# Designing a minibinder for 30S ribosomal protein S20

The binder covers a mostly helical surface of 30S ribosomal protein S20 from an Acidobacteriota bacterium. A hydrophobic patch lies among charged side chains, beside a short connecting loop. All structures and binding effects described here are computed, and none is measured.

Target sequence: MSTKATRRIKELYYDTTKSSIEKDLREAIELFKTLQDEPDRESVAIYMDGLSQMRSEWRIEKARVREKAGRASLKEQPARPQKRKRRLRNK

Starting binder, 88 residues: NPPAYMIVFKSGGLLFQLPGGIEAIISLNKKTKRINASLMDGDEFIYLKDISAKLFDKYVEKKKKLTPEQKEAFIKAKKLAEEYIASQ

A model of the two together, with the target as the first chain:
Amino acid sequence: MSTKATRRIKELYYDTTKSSIEKDLREAIELFKTLQDEPDRESVAIYMDGLSQMRSEWRIEKARVREKAGRASLKEQPARPQKRKRRLRNK
Amino acid sequence: NPPAYMIVFKSGGLLFQLPGGIEAIISLNKKTKRINASLMDGDEFIYLKDISAKLFDKYVEKKKKLTPEQKEAFIKAKKLAEEYIASQ
């Protein structure tokens, strides 16, 4: 049981996409709750953190896209100065 | 309103169902007084590893990524775990 659940959590981590992440994280959480031993929970914590991080990053990206789309609809060009990009001198 | 309940794992860890649909797992090491804690809030997952039980509440209160409800849930779960262990 615990071996099957930990394997599935790892599969979810490696297979998740922007479109599936919300469902995949919910499934991983339900599996995590079935792990009765702390060593099992520790062994998958990094994968759970990874799923949670990807969900958070993709939500932030989605919110930024929505904000830019709303700003574009109100104005023709954004007024915000762009941060200058420079190729860093590699030491 | 929602019923709170506790599941005792074979290894001694404790799962709590808390208000707001939040669930928490607390593993308190009685010898070292260190805590591993997980919080599951819908599709949100937070894991706090190896935190001193004495400092746990302060540590949680300082975590900017946690909502007030999530902070309250962690602190409540830790208190319930300590009460259960003391009753054994």
């Amino acid at each position: 049981m615990s071996t099957k659940a930990t394997r599935r959590i790892k599969e979810l981590y490696y297979d998740t996409t922007k479109s599936s992440i919300e469902k995949d994280l919910r499934e991983a959480i339900e599996l995590f709750k079935t792990l009765q031993d702390e060593p099992d929970r520790e062994s998958v914590a990094i994968y759970m953190d990874g799923l949670s991080q990807m969900r958070s990053e993709w939500r932030i990206e989605k919110a930024r896209v929505r904000e830019k789309a709303g700003r574009a609809s109100l104005k023709e060009q954004p007024a915000r100065p762009q941060k200058r990009k420079r190729r860093l001198r590699n030491k | 309103n929602p019923p709170a309940y506790m599941i005792v794992f074979k290894s001694g860890g404790l799962l709590f169902q808390l208000p707001g649909g939040i669930e928490a797992i607390i593993s308190l090491n009685k010898k070292t007084k260190r805590i591993n804690a997980s919080l599951m809030d819908g599709d949100e997952f937070i894991y706090l590893k190896d935190i001193s039980a004495k400092l746990f509440d302060k540590y949680v209160e300082k975590k900017k990524k946690l909502t007030p409800e999530q902070k309250e849930a962690f602190i409540k779960a830790k208190k319930l775990a300590e009460e259960y262990i003391a009753s054994q």

Binder strand residues I25, S38, M40 and F45 cover the patch formed by target I29, F32 and M48. Binder S27, N36 and Y47 hydrogen-bond to target E38, while binder loops reach target Q36 and R55.

Mutation positions always refer to the binder. Each candidate is compared with the parent sequence, the best design so far, and its mutations are carried forward only if it ranks better.

## The strands and their charged surroundings

Problem: What follows from F to N at position 9 and N to R at position 36?

Solution: Predicted affinity falls sharply. In the parent sequence, F9 rests against target Q36 and R41, and N36 hydrogen-bonds to target E38 and E42. The candidate cannot be placed reliably on the target, so its contacts offer no explanation.

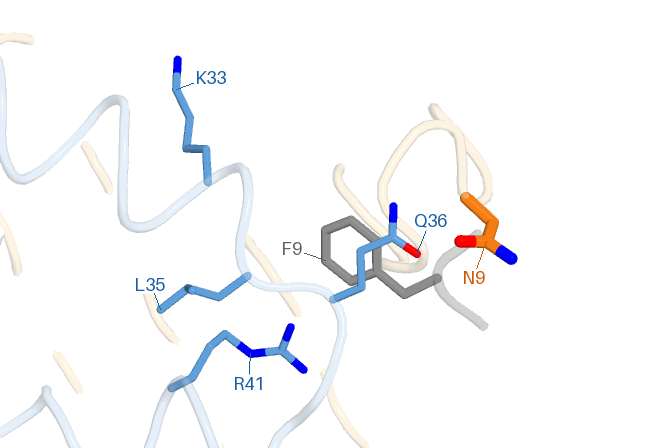
F to N at position 9, overlaid on the parent pose near target Q36 and R41, with the old side chain gray, the new one orange and target residues blue. Throughout, dashed lines are the polar contacts of just the one model drawn; a bond that most other predictions lack is treated as absent in the text.

Problem: How does the binder fare with K to Y at position 10, G to E at position 13 and M to F at position 40?

Solution: It ranks worse. Y10 finds no steady partner, although E13 forms a salt bridge with target R41 and F40 adds contact with target F32. Binder S27 and S38 lose their respective contacts with those same residues, so the new side chains may displace existing interactions.

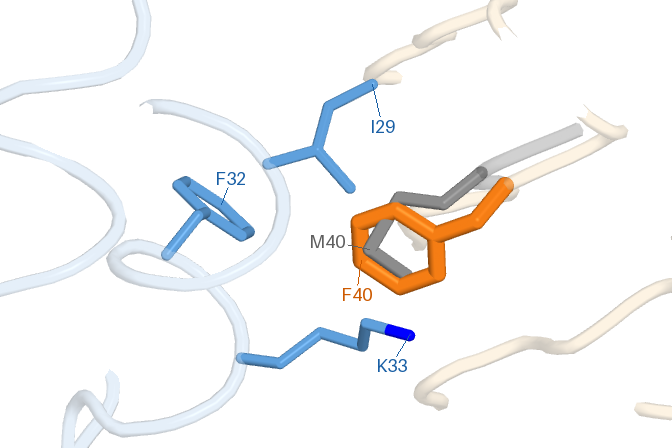
M to F at position 40, beside target I29, F32 and K33.

Problem: What about E to P at position 23, E to I at position 44 and Y to T at position 47?

Solution: Predicted affinity is lower. The binder sits differently: position 23 loses its salt bridge to target K33, position 47 leaves target E38 for R55 and R59, and position 44 stays peripheral. Proline lacks a backbone NH and may disturb its strand.

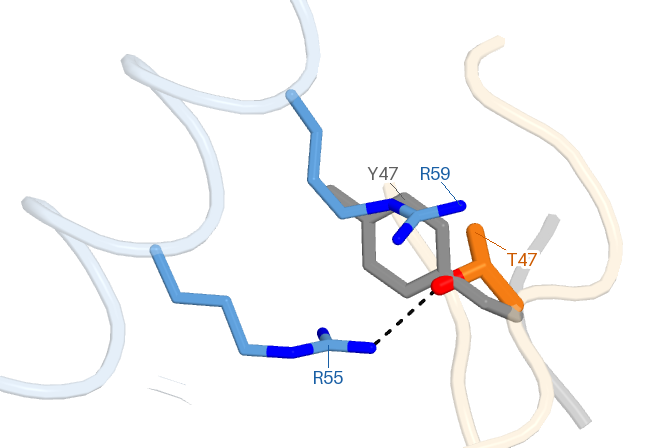
Y to T at position 47 near target R55 and R59, with the parent overlaid on the new pose.

Problem: What is the effect of S to R at position 27 with N to R at position 36?

Solution: The pair is predicted to impair binding severely. The arginines form salt bridges with target E38 and E42, replacing hydrogen bonds from shorter residues, while contacts with target Q36, K33 and F32 disappear elsewhere. Despite the complementary charges, these side chains may be too long for a closely seated sheet.

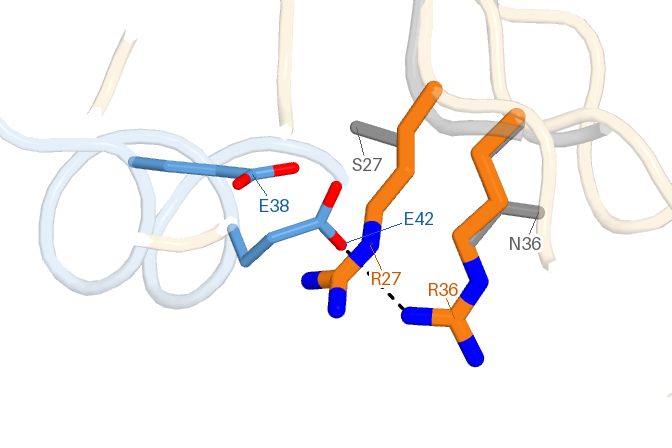
S to R at position 27 and N to R at position 36 near target E38 and E42, with the parent overlaid on the new pose.

Problem: What happens with D to K at position 43 and K to P at position 49?

Solution: The candidate ranks far worse, and no dependable bound arrangement emerges. Loop residue D43 pairs with target R55 and R59 in the parent sequence, whereas K49 only grazes target E42. Lysine may repel the arginines, or proline may distort the strand.

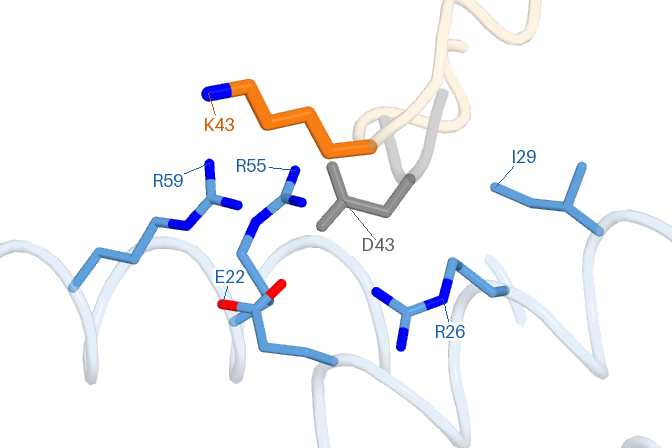
D to K at position 43, overlaid on the parent pose near target E22, R55 and R59.

Problem: How do F to L at position 9, E to R at position 23 and N to V at position 36 perform?

Solution: Predicted affinity is much lower, and the binder's placement is uncertain. Arginine puts a positive charge where E23 pairs with target K33, and valine cannot reproduce the side-chain hydrogen bonds to target E38 and E42. Either could matter, as could replacing the ring beside target Q36.

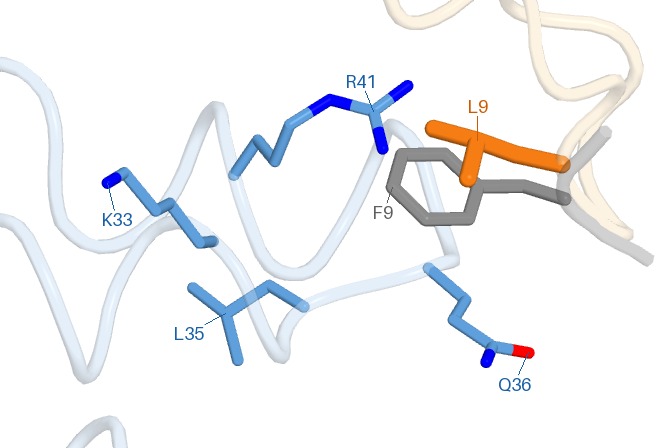
F to L at position 9, with target K33, L35, Q36 and R41.

## The target's connecting loop

Problem: What comes of K to E at position 10, S to D at position 11 and L to F at position 15?

Solution: Predicted affinity rises, and this candidate becomes the parent sequence. Where K10 only brushes target Q36, E10 lies against it and hydrogen-bonds through its own backbone. Like S11, D11 bonds to the backbone of target Q36, but it also bonds to the backbone of target E38 and forms a salt bridge with target R41.

F15 reaches target K33, whereas leucine has no steady contact. Firmer anchoring around the loop plausibly outweighs both the nearby negative charge of target D37 and a lost salt bridge to target R59, though no mutation can be credited alone.

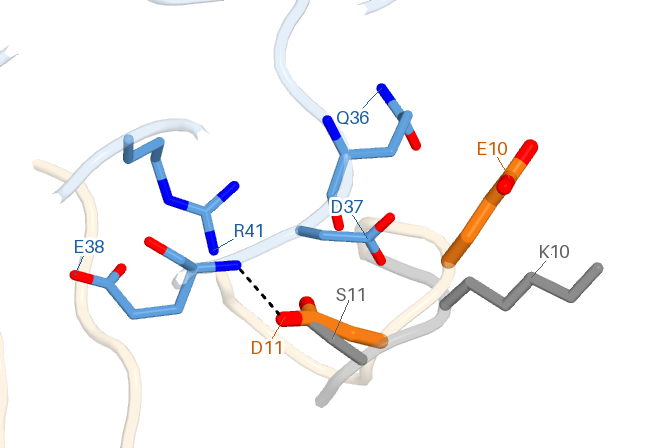
K to E at position 10 and S to D at position 11, with target Q36, D37, E38 and R41.

Problem: Where do E to V at position 10 and S to I at position 38 lead?

Solution: The candidate ranks much worse. V10 loses the hydrogen bond to target Q36, and neighboring D11 loses its backbone bond there too. I38 touches target F32 just as serine does. Branched valine may reshape the binder loop, or isoleucine may crowd the interface.

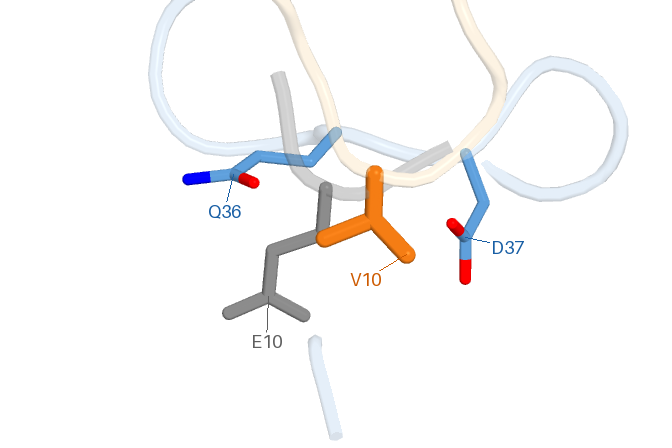
E to V at position 10, beside target Q36 and D37.

## The hydrophobic patch and its borders

Problem: What results from N to F at position 36, S to Y at position 38 and F to H at position 45?

Solution: Predicted affinity falls steeply, with no trustworthy model of the complex. In the parent sequence, N36 bonds to target E38, while S38 and F45 meet target F32. The added rings may not fit, and polar histidine may suit the patch poorly.

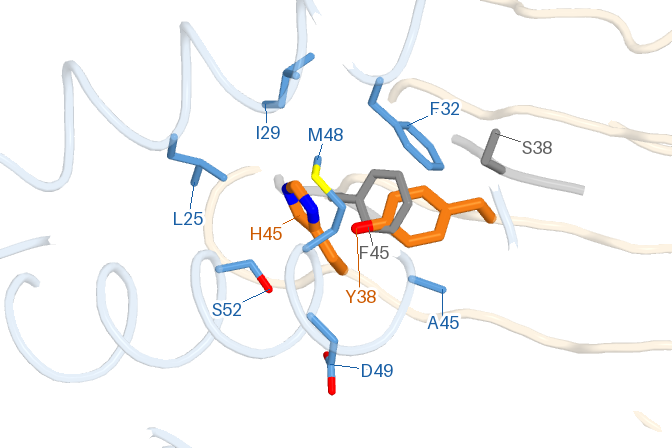
S to Y at position 38 and F to H at position 45, near target I29, F32 and M48.

Problem: How does the design respond to F to Q at position 15, F to M at position 45 and Y to I at position 47?

Solution: These mutations are predicted to impair binding greatly. Q15 still meets target K33, M45 covers the patch and I47 touches target A45. However, the hydrogen bonds from position 45 to target S52 and from position 47 to target E38 vanish, suggesting that nonpolar contact alone is insufficient here.

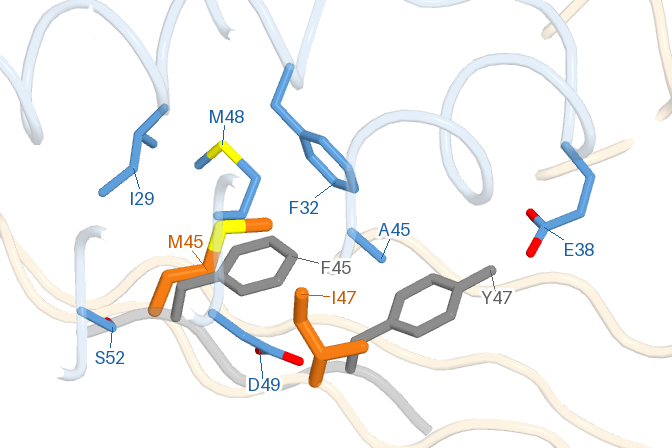
F to M at position 45 and Y to I at position 47, with target F32, E38, A45 and S52.

Problem: What do F to H at position 9, N to H at position 36 and Y to H at position 47 do?

Solution: Predicted affinity falls. The histidines all find hydrogen bonds: H9 to target R41, H36 to target E38 and E42, and H47 to target E42. Yet position 47 releases target E38, and D11 loses its backbone bond to target Q36. The new bonds apparently do not compensate.

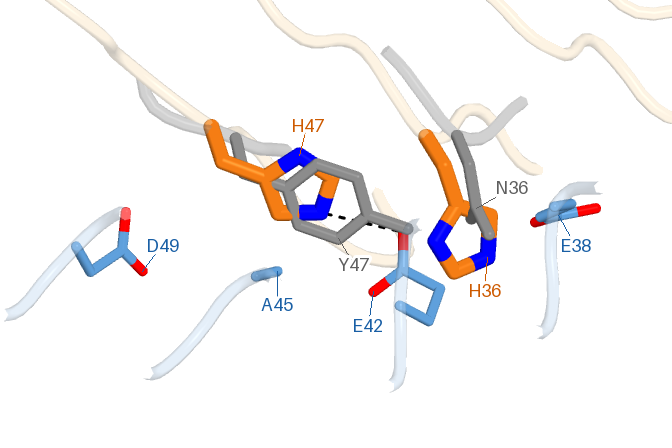
N to H at position 36 and Y to H at position 47, facing target E38, E42 and A45.

Problem: What follows D to G at position 11, M to I at position 40 and F to W at position 45?

Solution: The design ranks far worse. G11 cannot keep the salt bridge to target R41, and I40 scarcely reaches target I29. W45 still covers the patch and adds a hydrogen bond to target D49, but the binder shifts and its loop leaves target Q36 for E42. A looser loop or a bulkier ring could drive that movement.

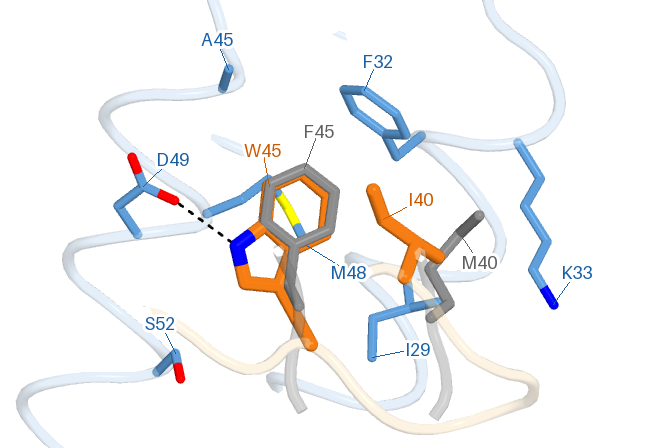
M to I at position 40 and F to W at position 45, with target I29, F32, M48 and D49.

Problem: How do F to M at position 9 and F to Y at position 45 fare?

Solution: Predicted affinity is far lower. Both residues keep their predecessors' contacts, and Y45 adds target I29. Elsewhere, F15 parts from target K33 and I25 from target F32. Burying a hydroxyl may be costly, but the contacts do not clearly explain so large an effect.

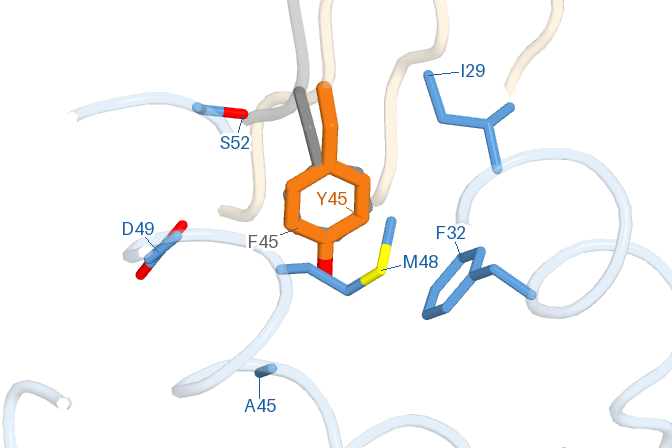
F to Y at position 45, among target I29, F32, M48 and S52.

## The rim and the adjoining strands

Problem: What changes with E to S at position 10 and F to W at position 15?

Solution: This candidate ranks worse. S10 keeps its backbone hydrogen bond to target Q36 but no longer nestles against it, and W15 largely withdraws from target K33. Backbone bonds from D11 to target Q36 and from F45 to target S52 also disappear, suggesting a looser fit overall.

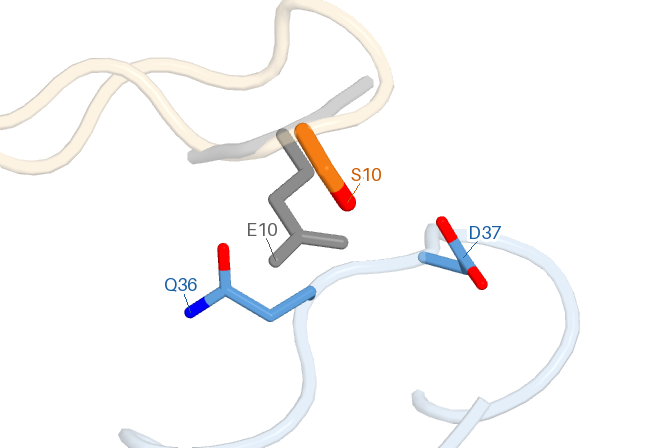
E to S at position 10, next to target Q36 and D37.

Problem: What is the effect of S to A at position 38 with D to L at position 43?

Solution: The pair is predicted to improve binding and joins the parent sequence. A38 keeps serine's contact with target F32. L43 gives up a backbone hydrogen bond to target R55 but now lies against target E22, L25 and R26 as well as R55.

Leucine probably relieves repulsion from target E22 and suits the carbon stems of these charged side chains, while alanine removes a hydroxyl from a hydrophobic spot. Their separate contributions are unknown.

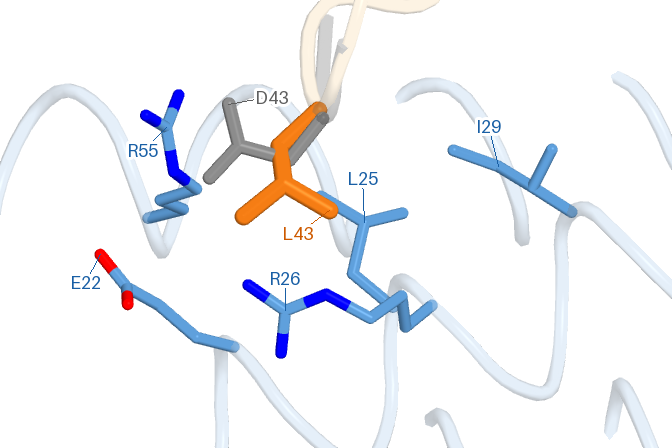
D to L at position 43, among target E22, L25, R26 and R55.

Problem: What about F to L at position 9 with E to N at position 23?

Solution: Predicted affinity is about unchanged, so the parent sequence stays. L9 touches target Q36 more lightly than phenylalanine, and N23 replaces the salt bridge to target K33 with a hydrogen bond. New contacts from M40 and Y47 to target F32 may offset lost backbone bonds to target Q36 and S52.

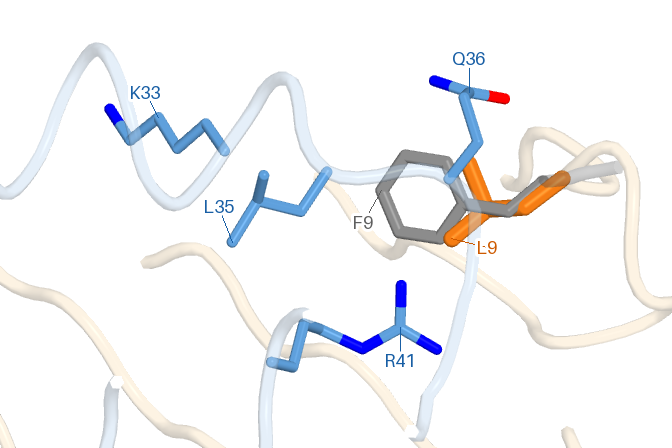
F to L at position 9, near target L35, Q36 and R41.

Problem: What comes of F to Y at position 9, E to Q at position 10 and Y to E at position 47?

Solution: Predicted affinity is lower. Y9 gains a hydrogen bond to the backbone of target K33, and Q10 retains only its backbone bond to target Q36. E47 loses tyrosine's contacts with target E38, E42 and A45 and sits near target D49, where charge repulsion is a likely cost.

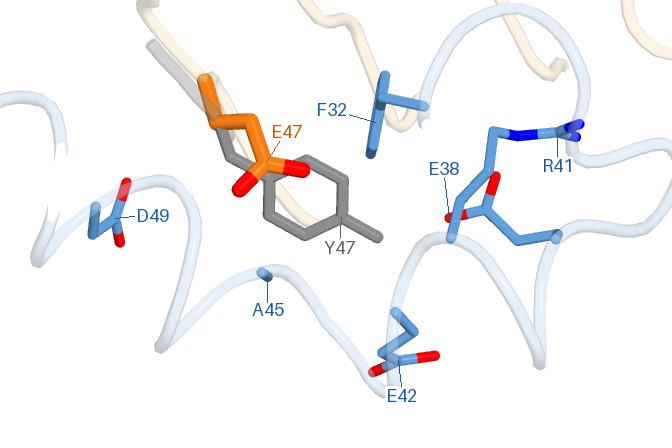
Y to E at position 47, with target E38, E42, A45 and D49.

Problem: How does the binder fare with A to I at position 38 and G to R at position 42?

Solution: It ranks worse. I38 still meets target F32, and loop residue R42, like glycine, only skims target I29. However, Y47 loses its hold on target E38 and E42, and K49 no longer rests against target E42. Extra bulk at position 38 may lift the neighboring strand.

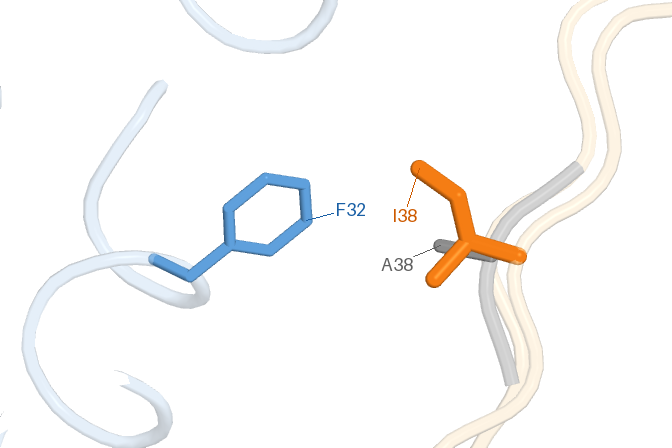
A to I at position 38, against target F32.

## The whole interface

The best design ranks far better than the start. It carries K to E at position 10, S to D at position 11, L to F at position 15, S to A at position 38 and D to L at position 43.

Final sequence: NPPAYMIVFEDGGLFFQLPGGIEAIISLNKKTKRINAALMDGLEFIYLKDISAKLFDKYVEKKKKLTPEQKEAFIKAKKLAEEYIASQ

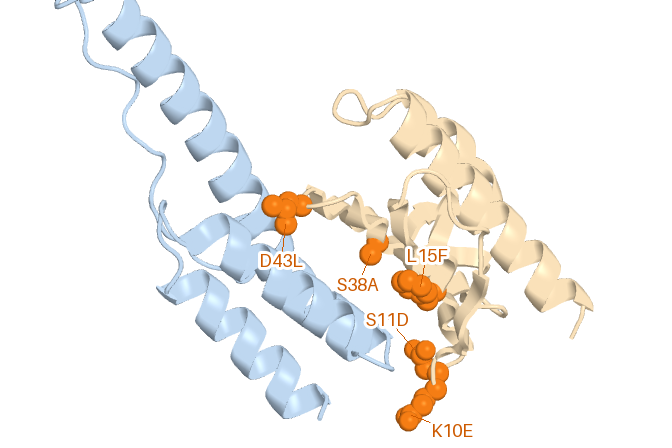
The final complex, with the target pale blue, the binder pale orange and side chains that differ from the start as orange spheres.

Because every candidate combines mutations, preferences at single positions are inferences. Over the target's hydrophobic patch, the predictions favor binder I25, M40 and F45 with a small residue at position 38, flanked by nonpolar L43 and F15. At the target loop, they favor binder E10 and D11, which combine backbone hydrogen bonds with a salt bridge to target R41. Around target E38, they favor the neutral hydrogen-bond donors S27, N36 and Y47. Binder positions 9 and 23 appear more forgiving, accepting leucine and asparagine together.

The predictions argue against bulk at position 38, arginines at positions 27 and 36, negative charge at position 47 and proline in the strands. They also favor leaving binder N36, F45 and Y47 intact, since every candidate that replaces one of them ranks worse.